Client: My target is dynein light chain roadblock-type 2 from Sciaridae: MANKTIREQREYIEECIRLIMQKKDVSDALVIDLNGYPMKSTMSDELTLRHIGLYGQVIDKARFMLTQLDPNDEITFMRIRSKNHEVIITPDDKCIFLVIQNPRSEDRL

My starting nanobody, numbered sequentially rather than by an antibody scheme, is: QVQLVESGGGLVQVGGSLRLSCVVSGSNFASAYVGWYRQAPGKRREMVADIDPDGITYYAGSVKGRFTISRDNAKKTSYLQMNNVKPEDTGVYYCRLILFGSYWGQGTQVTVSS

Predicted starting complex, target first:
Amino acid sequence: MANKTIREQREYIEECIRLIMQKKDVSDALVIDLNGYPMKSTMSDELTLRHIGLYGQVIDKARFMLTQLDPNDEITFMRIRSKNHEVIITPDDKCIFLVIQNPRSEDRL
Amino acid sequence: QVQLVESGGGLVQVGGSLRLSCVVSGSNFASAYVGWYRQAPGKRREMVADIDPDGITYYAGSVKGRFTISRDNAKKTSYLQMNNVKPEDTGVYYCRLILFGSYWGQGTQVTVSS
């Protein structure tokens, strides 16, 4: 990721999203730059901005909490599992990957 | 792109005062969590003070009542006012910013002498 050209970074991110969208029960993926702007999204513009605003606050608060407890540690990923959804948030060197899964009800037993 | 520059470190006598500054560029400072951390030689980095986007402050027990963290969103700057300093306050002080990413400054040395 570091020292890649802008074109190489975009190609890398598009390949990552292509692979992510092939996985079971993945409904959407979003890549956010560290300034809070979408780099690539499978969602509408409105949903993309809403997810950035909400989940940006979640990851920022989580990092703050971890630093309070152990300033020598870092978040590598977060997983938020609810009754109907799972959201996986993975910080990368220059961006944040956000993946939304909607597992089928039969897989929840 | 995001840069944090600490300043104001130096030599200070026990019981004295010092003010550290952290100037931030390349970010929406007003929405960020900002903090000050320190590391003494041979020790792990420890939290000193944090301030959230709403201005709520947090302090380590060892500095509470002596240090004050503040922020000036217009100047994109955080301050750490260090009063009644002790030899245990000696170390490198780092500014930290959290907004989508996690960023650290290069640090400024504070040395408390008797």
């Amino acid at each position: 990721m570091a020292n890649k050209t802008i074109r190489e970074q975009r190609e890398y991110i598009e390949e990552c999203i292509r692979l992510i969208m092939q996985k079971k029960d993945v409904s959407d993926a979003l890549v956010i730059d560290l300034n809070g702007y979408p780099m690539k999204s499978t969602m509408s513009d409105e949903l993309t901005l809403r997810h950035i605003g909400l989940y940006g606050q979640v990851i920022d608060k989580a990092r703050f909490m971890l630093t309070q407890l152990d300033p020598n540690d870092e978040i590598t990923f977060m997983r938020i599992r609810s009754k109907n959804h799972e959201v996986i948030i993975t910080p990368d060197d220059k961006c944040i990957f956000l993946v939304i899964q909607n597992p089928r009800s039969e897989d929840r037993l | 792109q995001v840069q944090l520059v600490e300043s104001g470190g130096g030599l200070v006598q026990v019981g004295g005062s010092l003010r550290l500054s952290c100037v931030v560029s390349g970010s929406n400072f007003a929405s960020a969590y900002v903090g000050w951390y320190r590391q003494a030689p041979g020790k792990r980095r420890e939290m000193v003070a944090d301030i959230d986007p709403d201005g709520i402050t947090y302090y380590a027990g060892s500095v509470k009542g002596r240090f004050t963290i503040s922020r000036d969103n217009a100047k994109k700057t955080s301050y750490l006012q260090m009063n009644n300093v002790k030899p245990e306050d000696t170390g490198v002080y780092y500014c930290r910013l959290i907004l989508f990413g996690s960023y650290w400054g290069q640090g400024t040395q504070v040395t408390v002498s008797s």

How does it sit?

Consultant: Every structure and outcome here is computed, and none comes from an assay. The nanobody's CDR3 places Phe100 among the target's Ile32, Leu34, Gly36, Ile52, Gly56 and Ile96, with backbone hydrogen bonds to Asp60 and Arg63. Its Tyr33, Tyr37, Asp50, Tyr58, Arg96 and Ile98 line the target helix running from Asp60 to Gln68, while framework Arg44 and Arg45 meet the following loop at Asn72.

Client: Every change is to the nanobody, and the best design so far is the reference. CDR1's Ser31 has no steady contact, and CDR3's Leu99 grazes the target's Leu34 and Asp60. Evaluate S31G with L99R: better, worse or equivalent?

Consultant: A better binder, by prediction, so this mutant becomes the reference. Arg99 forms a salt bridge with Asp60, while Gly31 makes no lasting contact. The charge pairing may help, but the two changes cannot be separated.

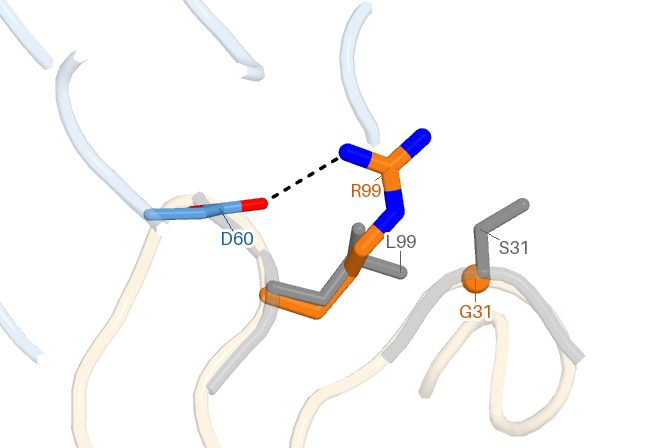
S31G and L99R with the target's Asp60; close-ups show old side chains in gray, new ones in orange and target residues in blue. In every panel, a dashed line is a polar contact in that particular model; the discussion ignores those that don't recur across predictions.

Client: Phe100 fills that largely hydrophobic target pocket, now touching Asn35 too. Does F100M improve or worsen binding?

Consultant: Neither; the prediction looks neutral, and Phe100 stays. Methionine loses the target's isoleucines and Asn35 but keeps Leu34, Gly36, Gly56 and the backbone hydrogen bonds. A flexible, greasy side chain apparently suffices.

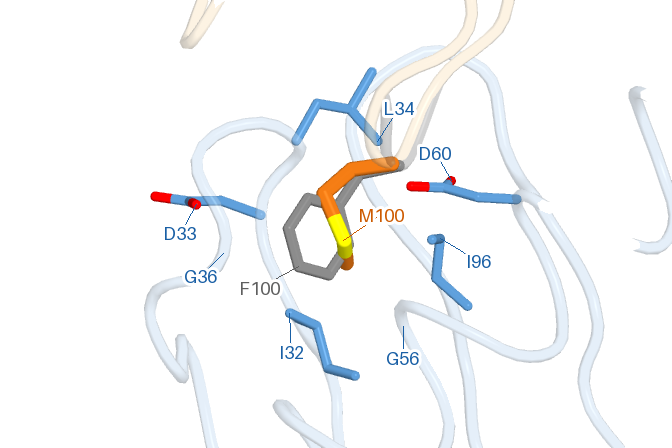
F100M amid the target's Ile32, Leu34, Gly36, Gly56 and Ile96.

Client: CDR2's Asp50 rests on the target's Phe64 and hydrogen-bonds to Gln68; Arg99 pairs with Asp60. Is D50Y with R99N an upgrade?

Consultant: No, it's a large predicted downgrade, with no reliable placement on the target. Tyrosine may crowd the helix, and asparagine cannot form a salt bridge, but neither can be singled out.

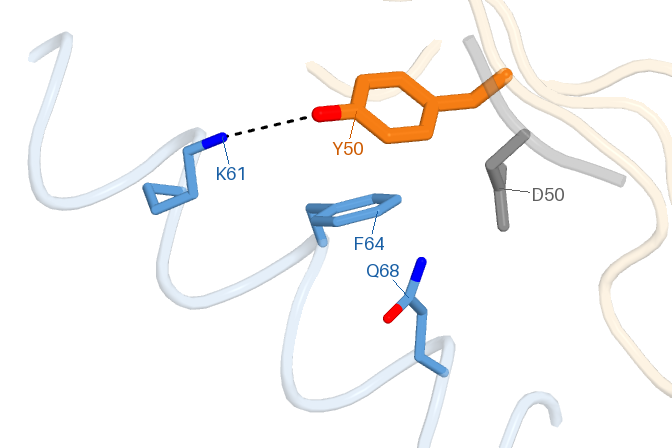
D50Y beside the target's Lys61, Phe64 and Gln68.

Client: Take Asp50 alone, against the same Phe64 and Gln68. Does D50G leave binding unchanged?

Consultant: No, predicted binding goes up, and Gly50 joins the reference. It only brushes those residues, but the framework gains contacts: Tyr37 hydrogen-bonds to the target's Gln68, Met47 packs against Gln68, and Arg45 against Pro71. Removing the side chain probably lets the helix settle closer, and may avoid burying a charge.

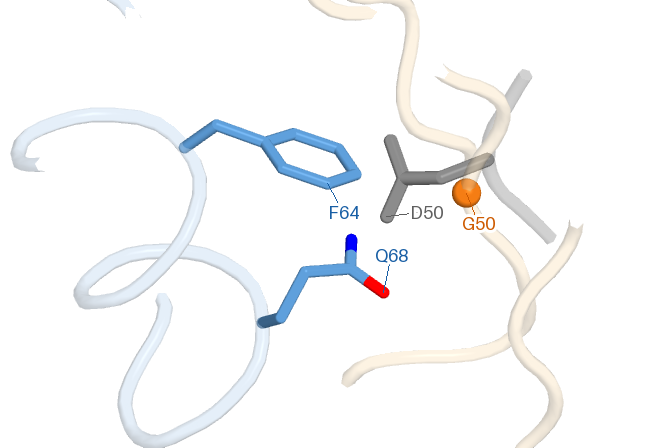
D50G near the target's Phe64 and Gln68.

Client: CDR3's Tyr103 just grazes the target's Leu34. Characterise the effect of Y103V.

Consultant: Unfavourable: modelled binding suffers. Val103 has no steady contact. The nanobody's Tyr58 gains Gln68, but the Tyr37–Gln68 hydrogen bond goes, as does packing of Arg45 on Pro71 and Arg96 on Thr67. The tyrosine may support the loop's shape.

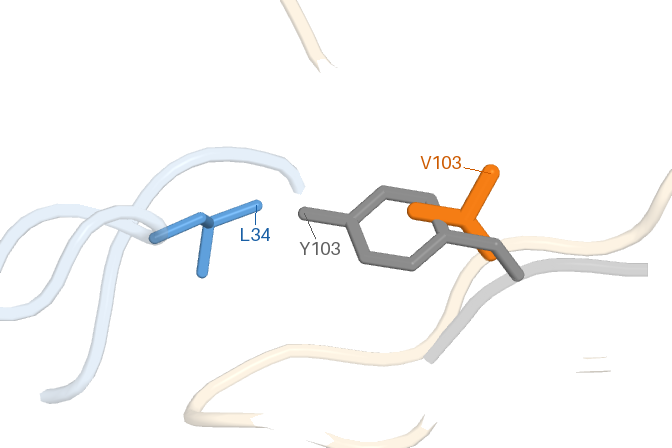
Y103V near the target's Leu34.

Client: CDR3's Gly101 lightly touches the target's Leu34 and Arg63. Evaluate G101R: better, worse or equivalent?

Consultant: A far worse binder, as computed. Arg101 packs on Leu34 and hydrogen-bonds to the target's Asp93 backbone, but distant contacts rearrange. The nanobody's Tyr37 switches its hydrogen bond from Gln68 to Thr67, Arg96 loses its own to Thr67, and Arg44 pairs with Asp70. The added bulk seems to shift the fit.

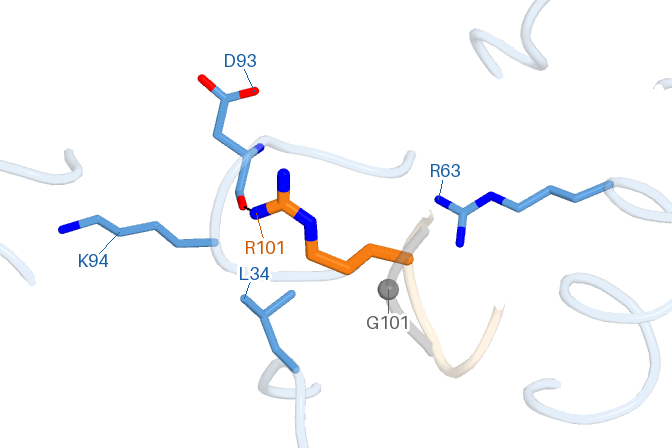
G101R with the target's Leu34, Arg63, Asp93 and Lys94.

Client: CDR1's Tyr33 lies across the target's Asp60, Lys61 and Phe64. Does Y33T improve or worsen binding?

Consultant: It worsens predicted binding greatly. Threonine reaches only Phe64, and the rearrangement seen with G101R recurs. A new salt bridge from the nanobody's Asp52 to Lys61 does not compensate. The broad ring probably steadies the nanobody on the helix.

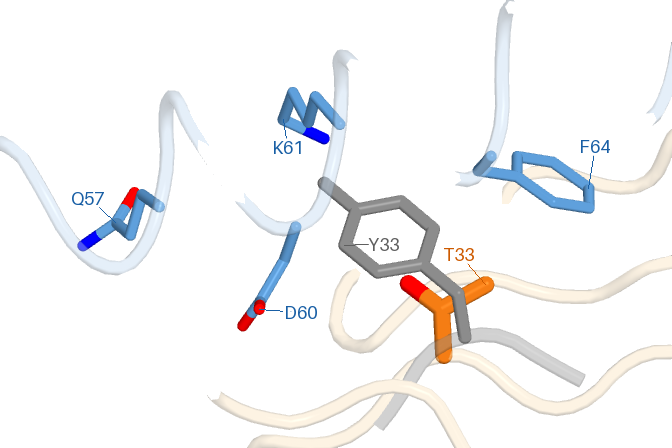
Y33T facing the target's Asp60, Lys61 and Phe64.

Client: CDR2's Ile51 brushes the target's Phe64, and CDR3's Ser102 brushes Arg63. Is I51L with S102A an upgrade?

Consultant: Yes, a predicted upgrade, and both enter the reference. Leu51 remains marginal, while Ala102 packs against Arg63. A methyl group may suit the hydrocarbon part of arginine, though Leu51 could contribute indirectly.

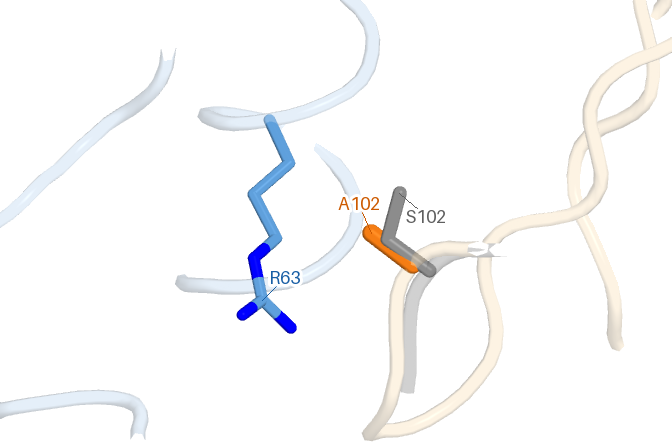
S102A beside the target's Arg63.

Client: CDR1's Val34 hardly meets the target's Phe64. Does V34L leave binding unchanged?

Consultant: Yes, essentially unchanged in the model, so valine stays. Leucine is equally peripheral, and a new hydrogen bond from the nanobody's Ala49 backbone to Gln68 brings no evident gain.

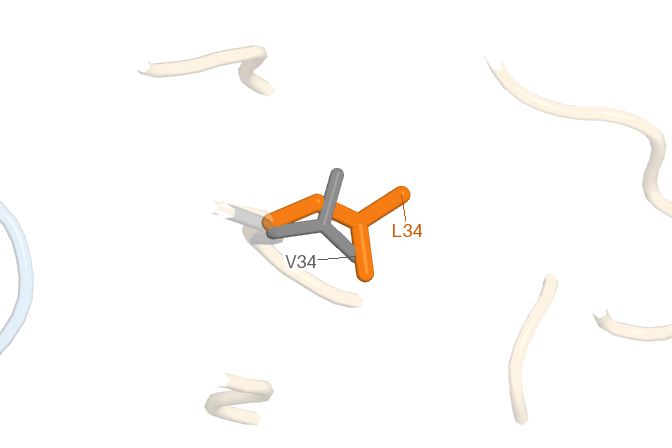
V34L, with no target residue close enough to draw.

Client: Tyr33 covers the target's Asp60, Lys61 and Phe64, while Gly50 skims Phe64 and Gln68. Characterise Y33K with G50F.

Consultant: Strongly unfavourable for predicted binding. Lys33 keeps Asp60 and Phe64 but puts positive charge near Lys61. Phe50 packs on Phe64, while the nanobody's Arg44 and Arg45 lose Asn72. Repulsion, crowding or both could be responsible.

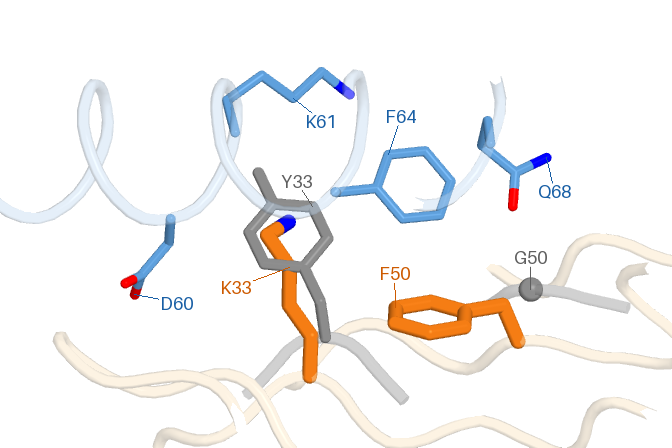
Y33K and G50F with the target's Asp60, Lys61, Phe64 and Gln68.

Client: With Tyr33 on that same helix patch and Gly101 grazing the target's Leu34 and Arg63, evaluate Y33F with G101P.

Consultant: A far worse binder by prediction, with no dependable pose. Phenylalanine removes only a hydroxyl, whereas proline restricts the backbone right beside Phe100. I suspect the proline, but this mutant cannot establish that.

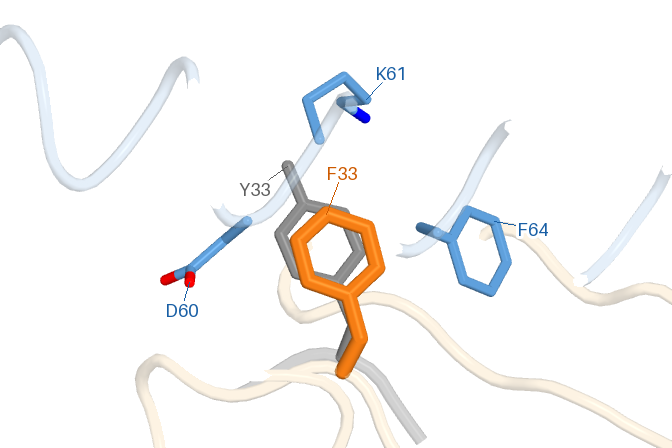
Y33F against the target's Asp60, Lys61 and Phe64.

Client: CDR2's Asp52 barely reaches the target's Lys61; CDR3's Ile98 nestles against Asp60, Arg63 and Phe64. Does D52Y with I98R improve or worsen binding?

Consultant: It sharply worsens expected binding, and the model finds no convincing arrangement. Arg98 would replace hydrophobic packing with positive charge near Arg63, while Tyr52 adds bulk and removes an acid near Lys61. Either could hurt.

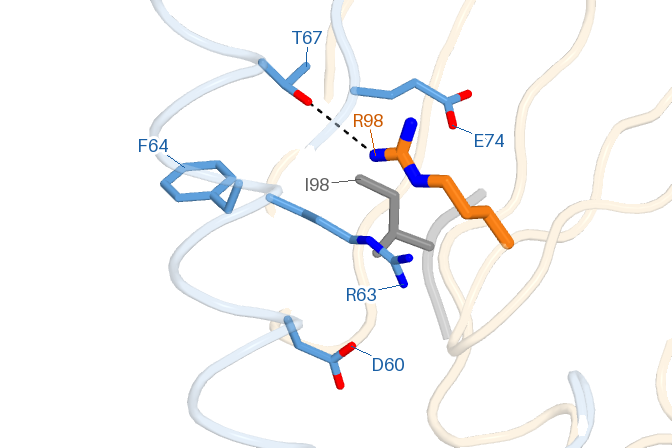
I98R with the target's Asp60, Arg63 and Phe64.

Client: Arg99 has its salt bridge to the target's Asp60. Is R99K an upgrade?

Consultant: No, a sideways move in the predictions, so arginine stays. Lysine only brushes Leu34 and Asp60. The bridge itself therefore seems dispensable, although positive charge nearby may still help.

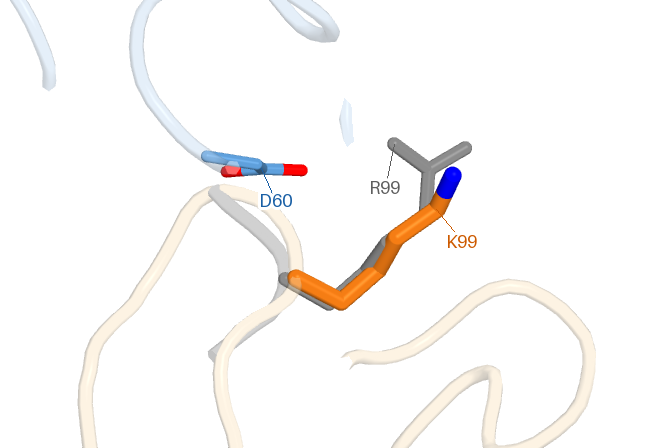
R99K near the target's Asp60.

Client: CDR1's Gly26 grazes the target's Asn35, and Phe100 occupies its pocket. Does G26D with F100A leave binding unchanged?

Consultant: No, computed binding goes down steeply. Asp26 has no steady contact. Ala100 keeps the backbone hydrogen bonds but packs only on Leu34. Emptying the pocket is the likelier cause, though G26D may share the blame.

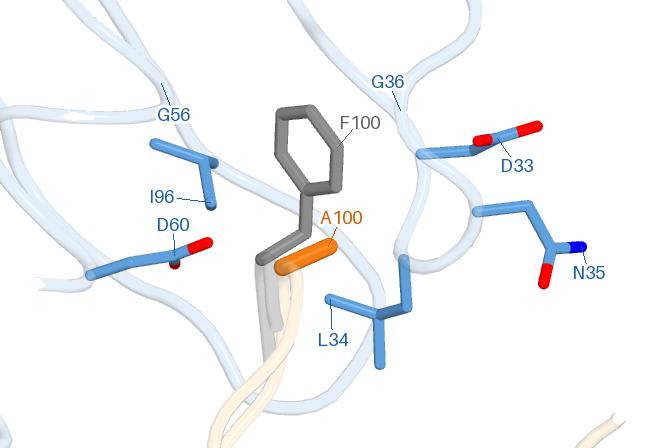
F100A amid the target's Leu34, Asn35, Gly36, Gly56 and Ile96.

Client: Tyr33 spans the target's Asp60, Lys61 and Phe64. CDR3's Arg96 packs on and hydrogen-bonds to Thr67, and now pairs with Glu74. Characterise Y33I with R96L.

Consultant: Unfavourable: predicted binding suffers. Ile33 keeps tyrosine's partners, while Leu96 retains only the Thr67 packing. The framework also loses Asn72 and its hydrogen bond to Gln68, despite some gains elsewhere. Arginine's lost polar contacts may matter, but so may the missing ring.

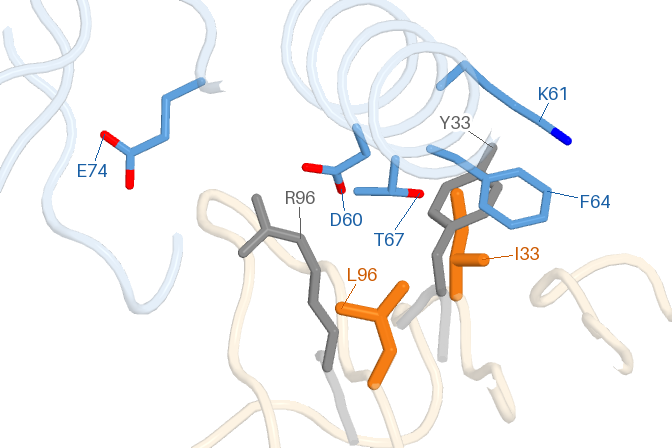
Y33I and R96L with the target's Asp60, Lys61, Phe64, Thr67 and Glu74.

Client: Back to Gly101, lightly touching the target's Leu34 and Arg63. Evaluate G101E: better, worse or equivalent?

Consultant: A far worse binder in the model. Glutamate packs on Leu34 and forms a salt bridge with Arg63, so the contacts don't explain it. Since both charges fare badly, the loop probably needs glycine's small size or backbone freedom.

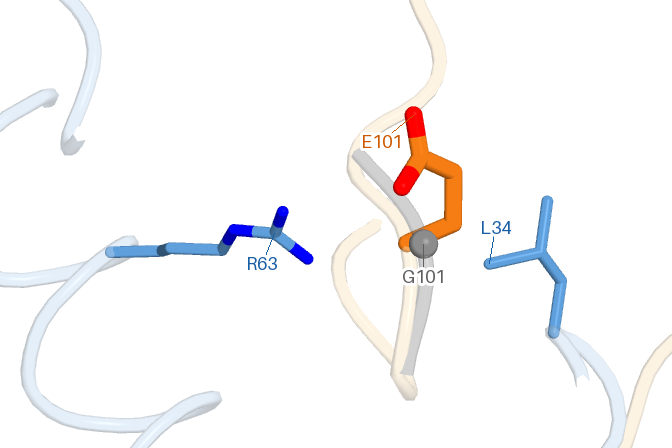
G101E beside the target's Leu34 and Arg63.

Client: Gly50 skims the target's Phe64 and Gln68, and Arg99 pairs with Asp60. Does G50D with R99S improve or worsen binding?

Consultant: It worsens predicted binding. Asp50 regains its packing and its Gln68 hydrogen bond, but the nanobody's Tyr37 and Met47 lose their hold on Gln68, and Arg96 loses its bridge to Glu74. Ser99 merely brushes Leu34 and Asp60. This fits a reversal of the D50G gain, with serine's share unknown.

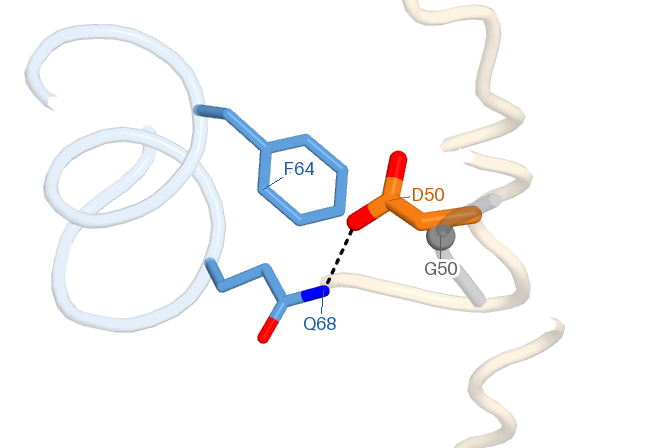
G50D against the target's Phe64 and Gln68.

Client: Gly50 lies by the target's Phe64 and Gln68, and Gly101 by Leu34 and Arg63. Is G50H with G101Q an upgrade?

Consultant: No, a large predicted downgrade. His50 packs on Phe64, and Gln101 packs on Leu34 while hydrogen-bonding to Arg63 and the target's Asp92 backbone. However, the Arg45–Pro71, Met47–Gln68 and Arg96–Glu74 contacts go. Either new side chain could be wedging the surfaces apart.

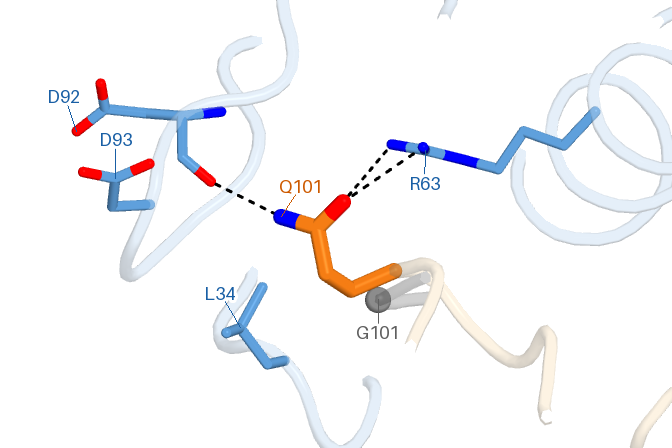
G101Q with the target's Leu34, Arg63, Asp92 and Asp93.

Client: Which design comes out best overall?

Consultant: The one carrying S31G, D50G, I51L, L99R and S102A. It has a confidently modelled interface and is predicted to bind far better than the start: QVQLVESGGGLVQVGGSLRLSCVVSGSNFAGAYVGWYRQAPGKRREMVAGLDPDGITYYAGSVKGRFTISRDNAKKTSYLQMNNVKPEDTGVYYCRLIRFGAYWGQGTQVTVSS

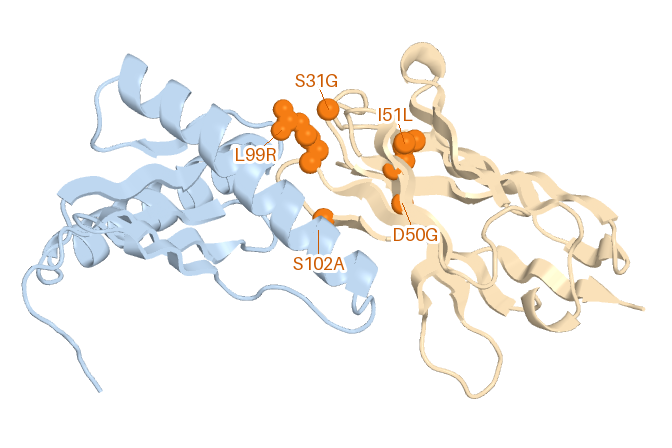
The final complex, with the target in pale blue, the nanobody in pale orange and side chains differing from the start as orange spheres.

Client: So what does this target want from a binder?

Consultant: The predictions favour a sizeable hydrophobic side chain at nanobody position 100, phenylalanine or methionine, in the pocket by the target's Leu34 and Gly56, with its backbone bonded to Asp60 and Arg63. They favour Tyr33's broad ring on the helix around Phe64, and glycine at 50, which appears to let framework Tyr37 and Met47 reach Gln68. Keep Gly101 and Tyr103, which probably shape CDR3.

The evidence is less direct for hydrophobic Ile98 against Arg63 and Phe64, Arg96 facing Thr67 and Glu74, and small, nonpolar Ala102 against Arg63, since these only change in pairs. Position 99, near Asp60, accepts arginine or lysine.

Avoid bulk at 50 and 101, a small side chain at 33 or 100, and probably positive charge close to the target's Lys61 or Arg63. In these models, an extra salt bridge or hydrogen bond does not by itself make a better fit.